# Fitting a helical minibinder to a DUF4377 protein

How can a helix hold on to a surface made of strands and loops? Its own backbone groups are mostly occupied in hydrogen bonds with one another, so its side chains must supply the polar partners and nonpolar cover that such a surface needs. Here the surface belongs to a DUF4377 domain-containing protein from Alcanivorax, and the binder is an 83-residue miniprotein.

Target sequence: MLLLLTACSEPQPEGELLYVAPYTSACIGAGPMDCMRVRHSETENYQLFYNTIEGFQFEQGFRYTLRVAVSEVENPPADGSALRYRLLEVVNREAVGP

Starting binder: LLPYLLRIRRMMIQARQNIQQEVLNQAQEEMERAREEGGEEEAAEIERRADELQEELVRIFGIQTKSMDIIILTVLIIEILNQ

Folding the sequences together gives this model.
Amino acid sequence: MLLLLTACSEPQPEGELLYVAPYTSACIGAGPMDCMRVRHSETENYQLFYNTIEGFQFEQGFRYTLRVAVSEVENPPADGSALRYRLLEVVNREAVGP
Amino acid sequence: LLPYLLRIRRMMIQARQNIQQEVLNQAQEEMERAREEGGEEEAAEIERRADELQEELVRIFGIQTKSMDIIILTVLIIEILNQ
Repeated sequence: MLLLLTACSEPQPEGELLYVAPYTSACIGAGPMDCMRVRHSETENYQLFYNTIEGFQFEQGFRYTLRVAVSEVENPPADGSALRYRLLEVVNREAVGP
Repeated sequence: LLPYLLRIRRMMIQARQNIQQEVLNQAQEEMERAREEGGEEEAAEIERRADELQEELVRIFGIQTKSMDIIILTVLIIEILNQ
């Protein structure tokens, strides 16, 4: 009952929010690919996203707000991705019109 | 020699990604200004041109990536064959 200390050590909300633009950009990682454009807040510019989000099937023409789990890749190679993204929830999926 | 080439490879990849990010940043800023003036058609044109530039950059960067990978593979094979 007296775990008001949980306010200081309360579990963080599950995952992080990603805002995904409705269209991809051509980009180059290890080779040519299509990059989603993502941002971590609605006040930021979009950034090219060279990773994948496990469990998420991107559809052109929809603006997404996703909640994702972010973890570090075990023993990442020096030139490899250090982060892994996994879909927890599609918070919003909005068709962008005409 | 090989560690140095791998470092150069990483630097080239990062430089290319920075270039493409800057293209996106500039396009987004220009689109925002165009929309503030009520120019949605202008904003759409800016986006189309940026997309075309990104596609061209991918073609150019793809050629450079293949060349560097060939050099690195060659050096690796030589080092293996030397002992």

The binder's first helix runs past target Ile28 and Tyr50 and along the loop from Asn45 to Leu48. Its second helix faces target Arg37 and the strand residues Ala26 to Ile28 and Pro32.

All structures and effects on binding described here come from computation, not experiment. Each step makes one substitution in the binder and compares it with the parent sequence, the best design up to that point.

## P3E

What happens if Pro3, at the start of the first helix, becomes glutamate? Predicted binding is about the same. Neither residue makes a lasting contact with the target, so the new charge apparently has nothing to act on. Pro3 stays.

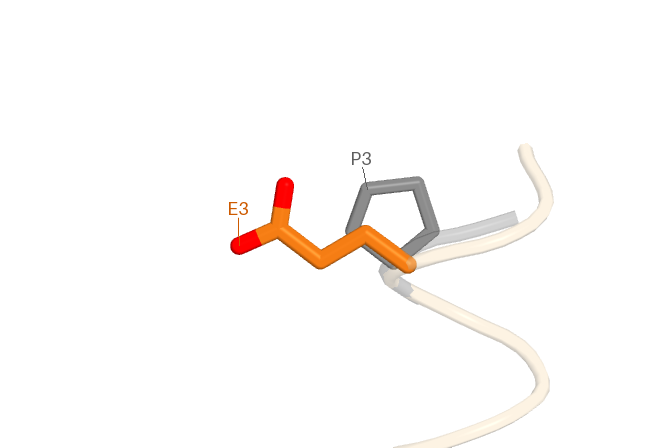
The P3E site, with no target residue near enough to draw; close-ups show the old side chain in gray, the new one in orange and target residues in blue. Each close-up shows one of several predicted models, with close polar atoms joined by dashes; the discussion ignores those that don't recur across predictions.

## L24I

Can isoleucine stand in for its isomer, Leu24, in the first helix? The variant is predicted to bind far more weakly. Leucine nestles against target Arg37, Tyr46, Gln47 and Leu48, whereas isoleucine keeps only Leu48. Binder Gln20 also loses its hydrogen bond to the backbone of target Ala26. Branching closer to the helix backbone probably gives the wrong shape for this spot, and leucine is retained.

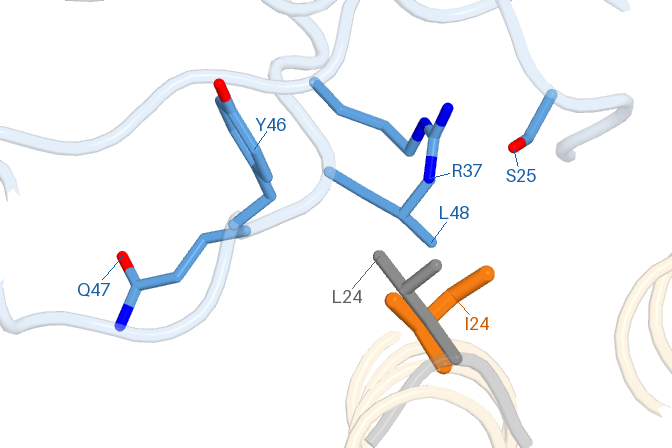
L24I beside target Ser25, Arg37, Tyr46, Gln47 and Leu48.

## D51H

What does histidine do in place of Asp51, in the second helix? Predicted binding hardly changes. Aspartate forms a salt bridge with target Arg37, while histidine finds no steady partner. That bridge seems to add little, perhaps because binder Glu47 pairs with the same arginine. The parent sequence stands.

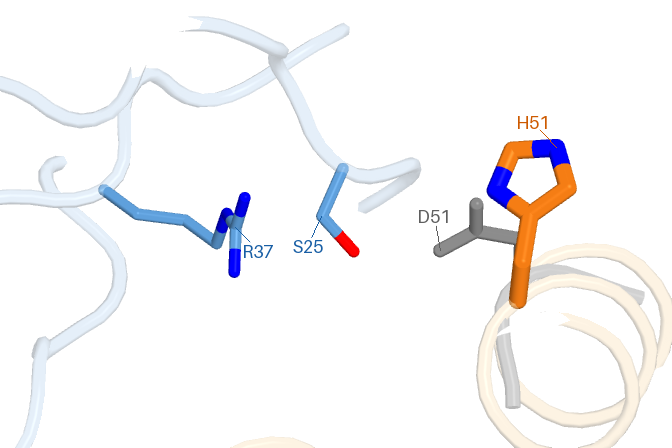
D51H with target Ser25 and Arg37.

## L24Q

How does glutamine fare at position 24? It makes a poorer predicted binder. The amide side chain only grazes target Arg37, Tyr46 and Leu48, where leucine fits closely. Together with the isoleucine result, this suggests that both nonpolar character and shape matter here, so Leu24 remains.

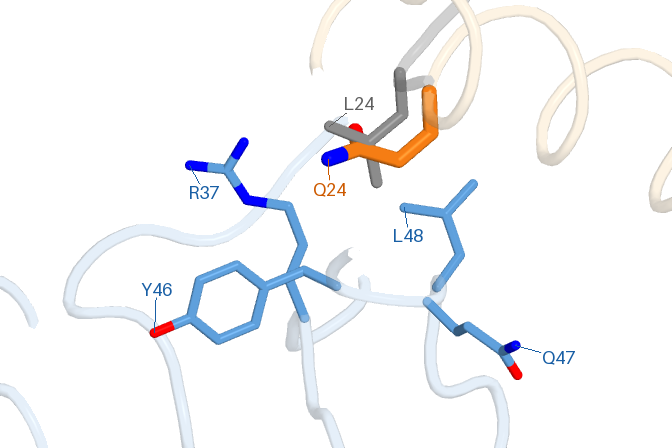
L24Q among target Arg37, Tyr46, Gln47 and Leu48.

## R16K

Does it matter whether arginine or lysine supplies the positive charge at position 16, in the first helix? The lysine variant is a better predicted binder. Arg16 has no steady contact with the target, and Lys16 merely brushes target Ile28, so the contacts do not really explain the gain. R16K enters the parent sequence.

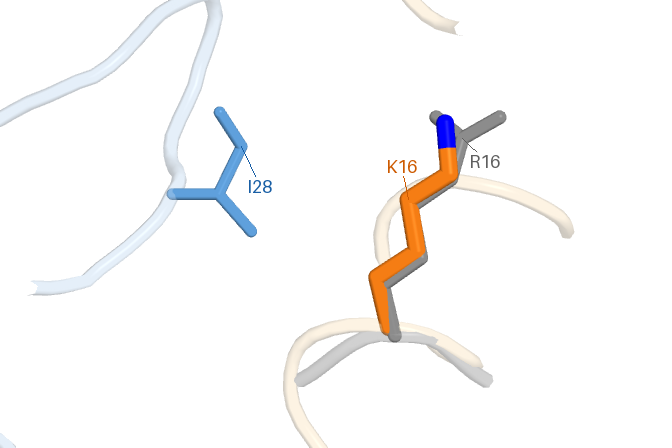
R16K near target Ile28.

## Q28G

What follows when binder Gln28, farther along the first helix, is cut back to glycine? Predicted binding is essentially unchanged. Glutamine lies against target Asn45 and Tyr46 and hydrogen-bonds to the Tyr46 backbone, and glycine keeps none of this. These contacts appear dispensable, but removing them gains nothing, and Gln28 stays.

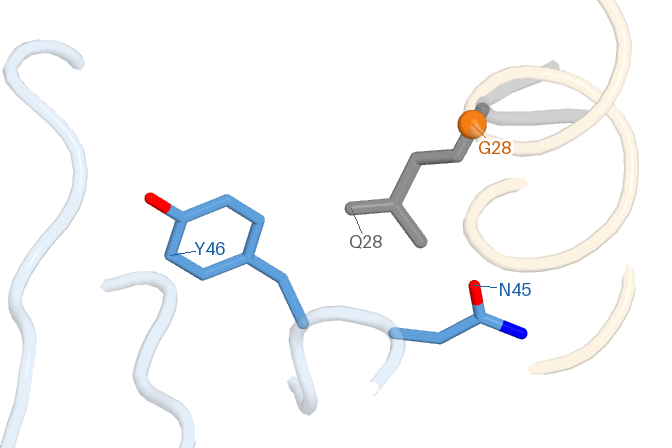
Q28G opposite target Asn45 and Tyr46.

## Q28M

And if the same position takes methionine? This design is expected to be a much weaker binder. No reliable bound arrangement emerges, so there are no new contacts to inspect. Since glycine is tolerated, the missing hydrogen bond alone cannot be the cause. A long nonpolar side chain may be hard to accommodate here, and it is not adopted.

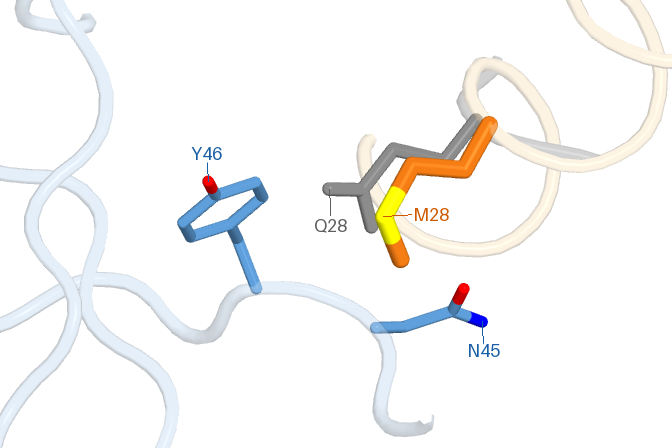
Q28M laid onto the parent's pose, with target Asn45 and Tyr46.

## Q21N

What is the effect of shortening Gln21, in the first helix, to asparagine? Predicted binding stays level. Glutamine hydrogen-bonds to the backbone of target Tyr46 and Leu48 and rests against Gln47. Asparagine keeps the Leu48 bond and leans on that residue.

Nearby, binder Ile13 gains contact with target Gly29 and Ala30, and binder Gln20 shifts its packing from Cys27 to Ile28. Binder Gln17 and Gln20 lose their bonds to the Ile28 and Ala26 backbone, respectively. Gains and losses seem to cancel, and the parent sequence keeps Gln21.

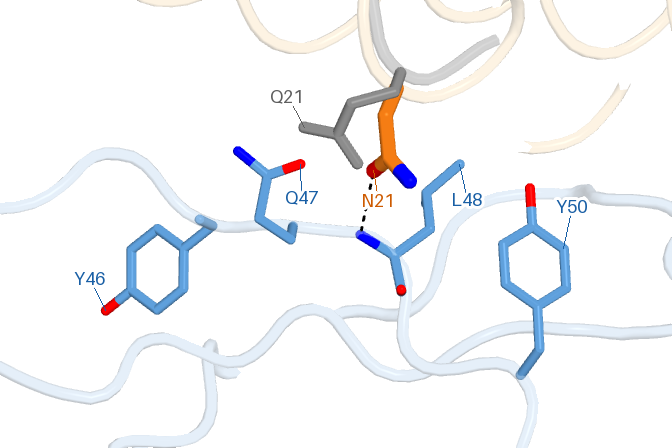
Q21N with target Tyr46, Gln47, Leu48 and Tyr50.

## V58Y

How does the second helix respond to tyrosine in place of Val58? Predicted binding is far weaker. Valine sits snugly against target Ala26, Cys27 and Pro32, while the tyrosine variant cannot be placed on the target with confidence. The ring is probably too large for this space, and valine stays.

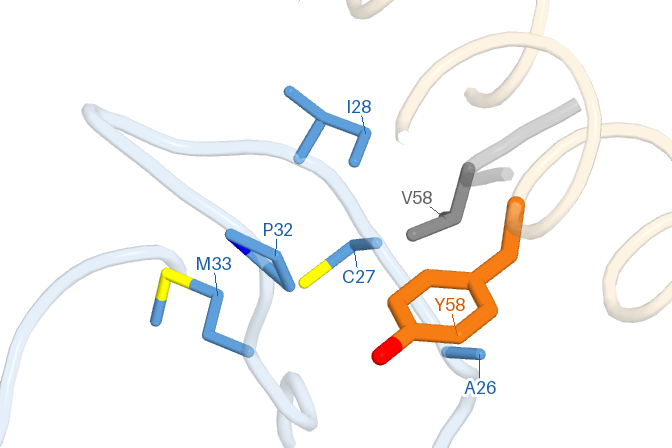
V58Y beside target Ala26, Cys27, Ile28, Pro32 and Met33.

## T65I

What comes of exchanging Thr65, also in the second helix, for isoleucine? The design is predicted to bind more tightly. Threonine only skims target Ile28 and Ala30, whereas isoleucine settles against Ile28, and binder Ile13 gains contact with target Gly29. Replacing a hydroxyl with hydrocarbon plausibly improves the cover over Ile28, which binder Phe61 also touches. T65I joins R16K in the parent sequence.

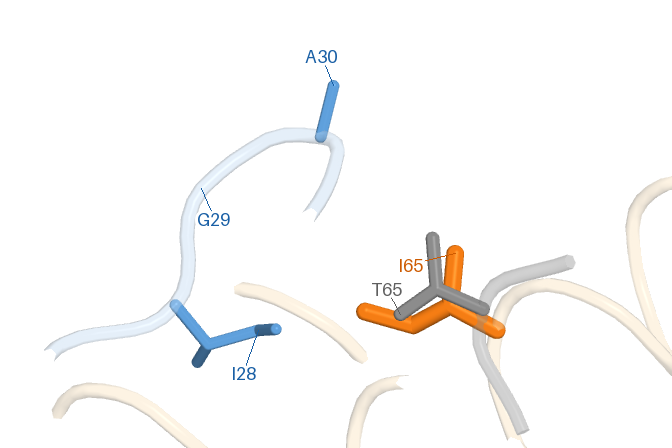
T65I with target Ile28, Gly29 and Ala30.

## E32M

Does methionine at Glu32, in the first helix, make a difference? The substitution is computed to be neutral. Neither side chain engages the target steadily, so the added nonpolar surface seems to go unused. Glu32 is kept.

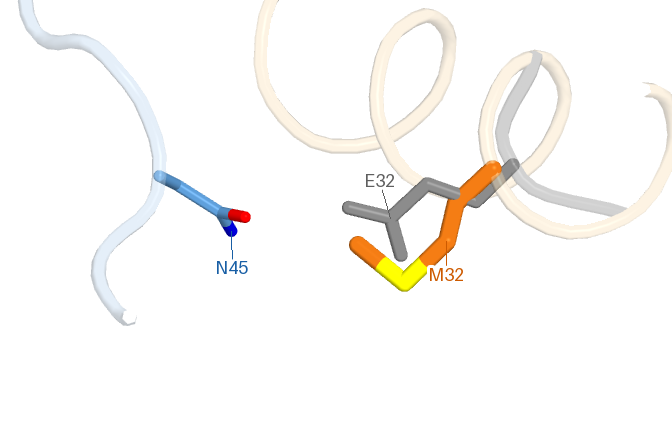
E32M near target Asn45.

## Q20L

What if Gln20, in the first helix, becomes leucine? Predicted binding is much as before. Glutamine hydrogen-bonds to the backbone of target Ala26 and Ile28 and touches Cys27, while leucine makes nonpolar contact with Cys27 and Ile28.

Elsewhere, binder Arg10 gains contact with target Asp79, binder Leu24 slips away from Tyr46 and Gln47, and binder Glu47 loses its salt bridge to Arg37. The new packing may offset these losses, but the parent sequence is unchanged.

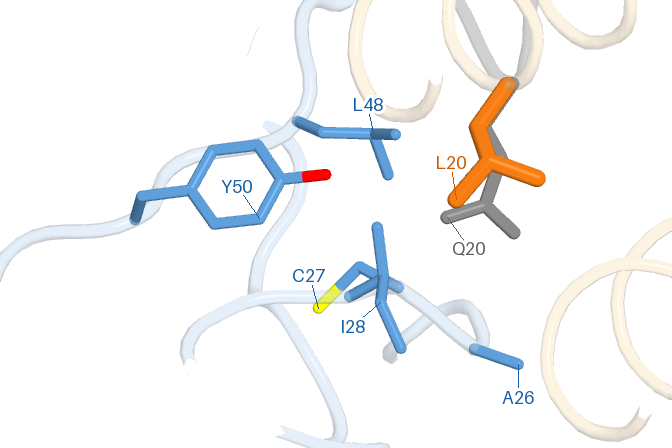
Q20L with target Ala26, Cys27, Ile28, Leu48 and Tyr50.

## E55L

How does leucine compare with Glu55 in the second helix? The two are predicted to bind about equally well. Leucine rests against target Ala26, which glutamate scarcely reaches. Covering so small a side chain may be worth little, and Glu55 remains.

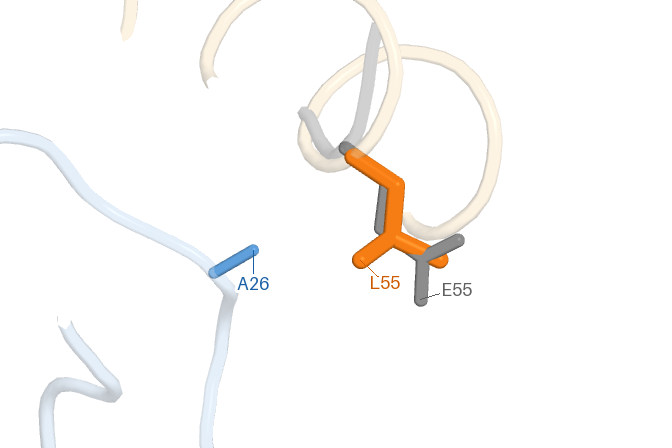
E55L next to target Ala26.

## Q21D

What does a negative charge do at position 21? With aspartate, predicted binding again holds steady. Glutamine's bonds to the backbone of target Tyr46 and Leu48 give way to a hydrogen bond and close contact with Tyr50. Binder Gln17 gains a backbone hydrogen bond to Tyr50, while binder Leu24 loses touch with Tyr46. Polar residues here can apparently find alternative partners, though Gln21 stays.

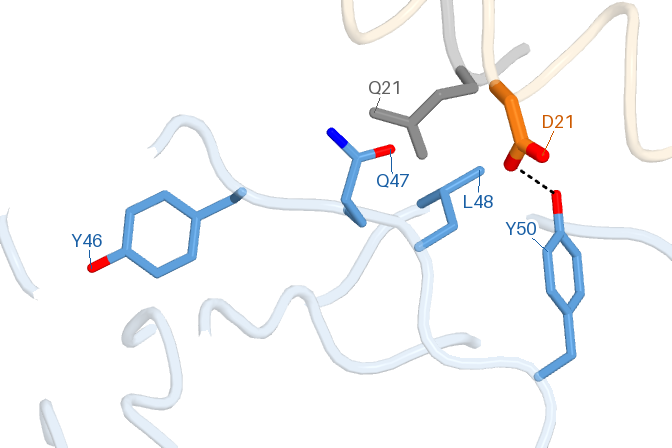
Q21D with target Tyr46, Gln47, Leu48 and Tyr50.

## Q17L

Can leucine take over from Gln17 in the first helix? The substitution is computed to be strongly unfavorable. Both residues lie against target Ile28 and Tyr50, but only glutamine hydrogen-bonds to the Ile28 backbone. Binder Ile13 and Gln28 also lose contact with target Gly29 and Asn45, respectively, although binder Gln54 gains Ala26.

Leucine may cover a polar backbone group without offering it a partner. The bond is unlikely to be the whole story, since Q21N loses it with no predicted penalty. Gln17 is retained.

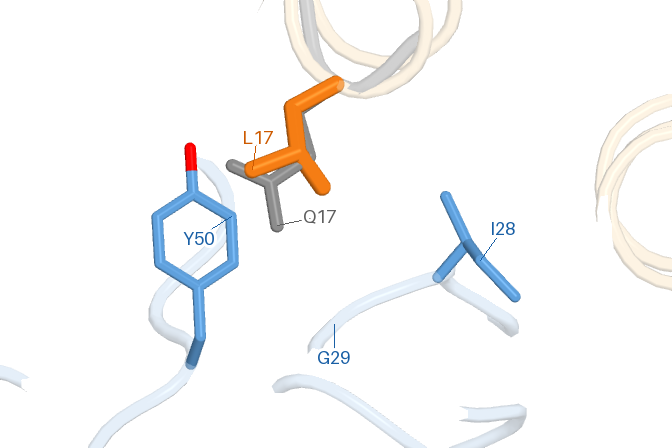
Q17L with target Ile28, Gly29 and Tyr50.

## Q21P

What about proline at position 21? The variant is a much poorer predicted binder, and no dependable model of its complex emerges. Asparagine and aspartate show that glutamine's particular bonds are replaceable. Proline, however, has no polar side chain and no backbone NH, so it probably disrupts the helix between Gln17 and Leu24. It is set aside.

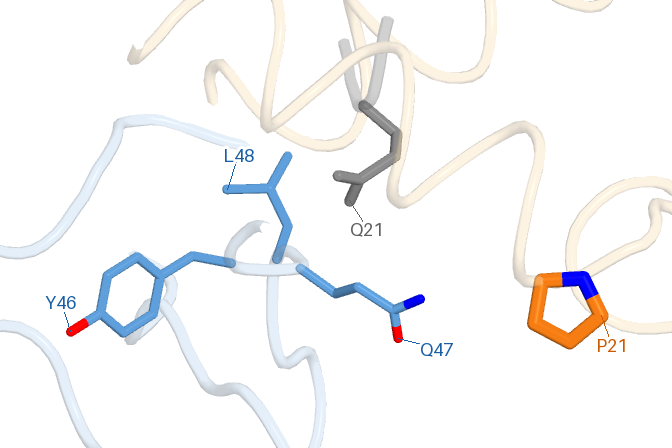
Q21P laid onto the parent's pose, with target Tyr46, Gln47 and Leu48.

## Q17Y

How does tyrosine, with its ring and hydroxyl, behave at position 17? It is expected to give a far weaker binder. It keeps contact with target Tyr50 but loses both the packing and the backbone hydrogen bond at Ile28, and binder Ile13 again leaves Gly29. Taken with leucine, this suggests the position suits a slender side chain with a polar tip, so Gln17 stays.

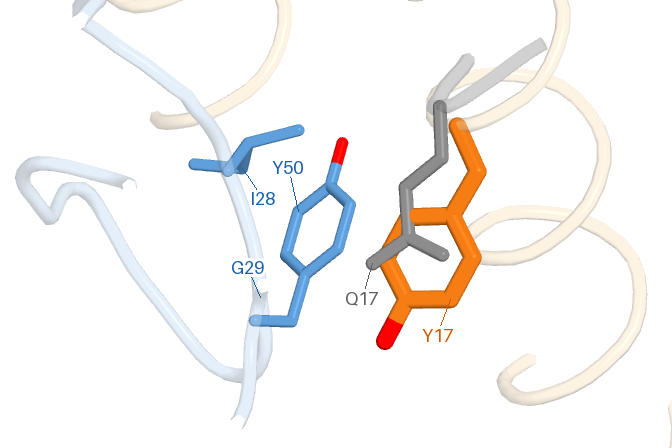
Q17Y with target Ile28, Gly29 and Tyr50.

## D51L

What does leucine bring to position 51? Predicted binding shows no real change. In the current parent sequence, Asp51 only grazes target Ser25 and Arg37. Leucine settles against Ser25, and binder Val58 gains Ile28, but binder Ile13, Gln20 and Leu24 lose contact with target Gly29, Cys27 and Tyr46, respectively. As with histidine, this position seems permissive, and Asp51 is kept.

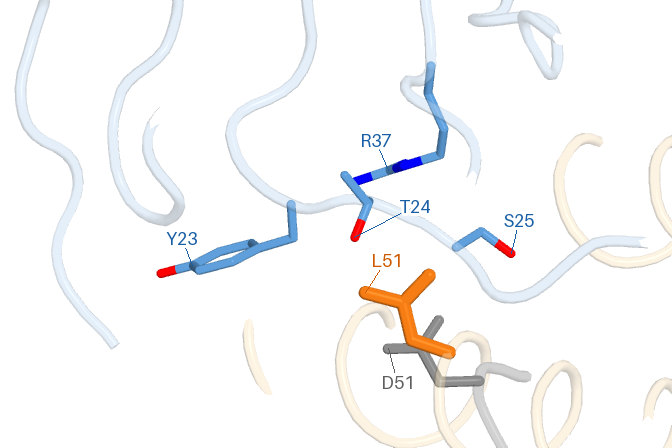
D51L with target Tyr23, Thr24, Ser25 and Arg37.

## What this target wants from a binder

The best design carries R16K and T65I. It is predicted to bind far more tightly than the starting binder, and its interface is modelled with confidence.

Final binder: LLPYLLRIRRMMIQAKQNIQQEVLNQAQEEMERAREEGGEEEAAEIERRADELQEELVRIFGIQIKSMDIIILTVLIIEILNQ

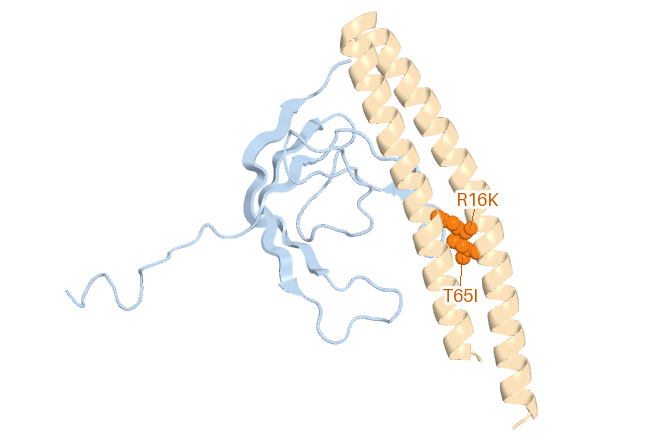
The whole final complex, with the target in pale blue, the binder in pale orange and the side chains that differ from the start as orange spheres.

On the binder's first helix, the predictions favor glutamine at 17, bonding to the backbone of target Ile28 beside Tyr50, and leucine at 24, fitted against target Arg37 and Tyr46 to Leu48. Lysine is preferred to arginine at 16, for reasons that remain unclear. On the second helix, they favor a compact valine at 58, against target Ala26, Cys27 and Pro32, and nonpolar isoleucine at 65, joining Phe61 over target Ile28.

There is more freedom elsewhere. Binder position 21 accepts glutamine, asparagine or aspartate, position 20 tolerates leucine, and position 28 can do without a side chain. The substitutions tried at 3, 32, 51 and 55 matter little.

The predictions argue against leucine or tyrosine at 17, proline at 21, isoleucine or glutamine at 24, methionine at 28 and tyrosine at 58. Overall, they favor closely fitted nonpolar side chains around target Ile28 and Leu48, with an amide placed to meet the Ile28 backbone.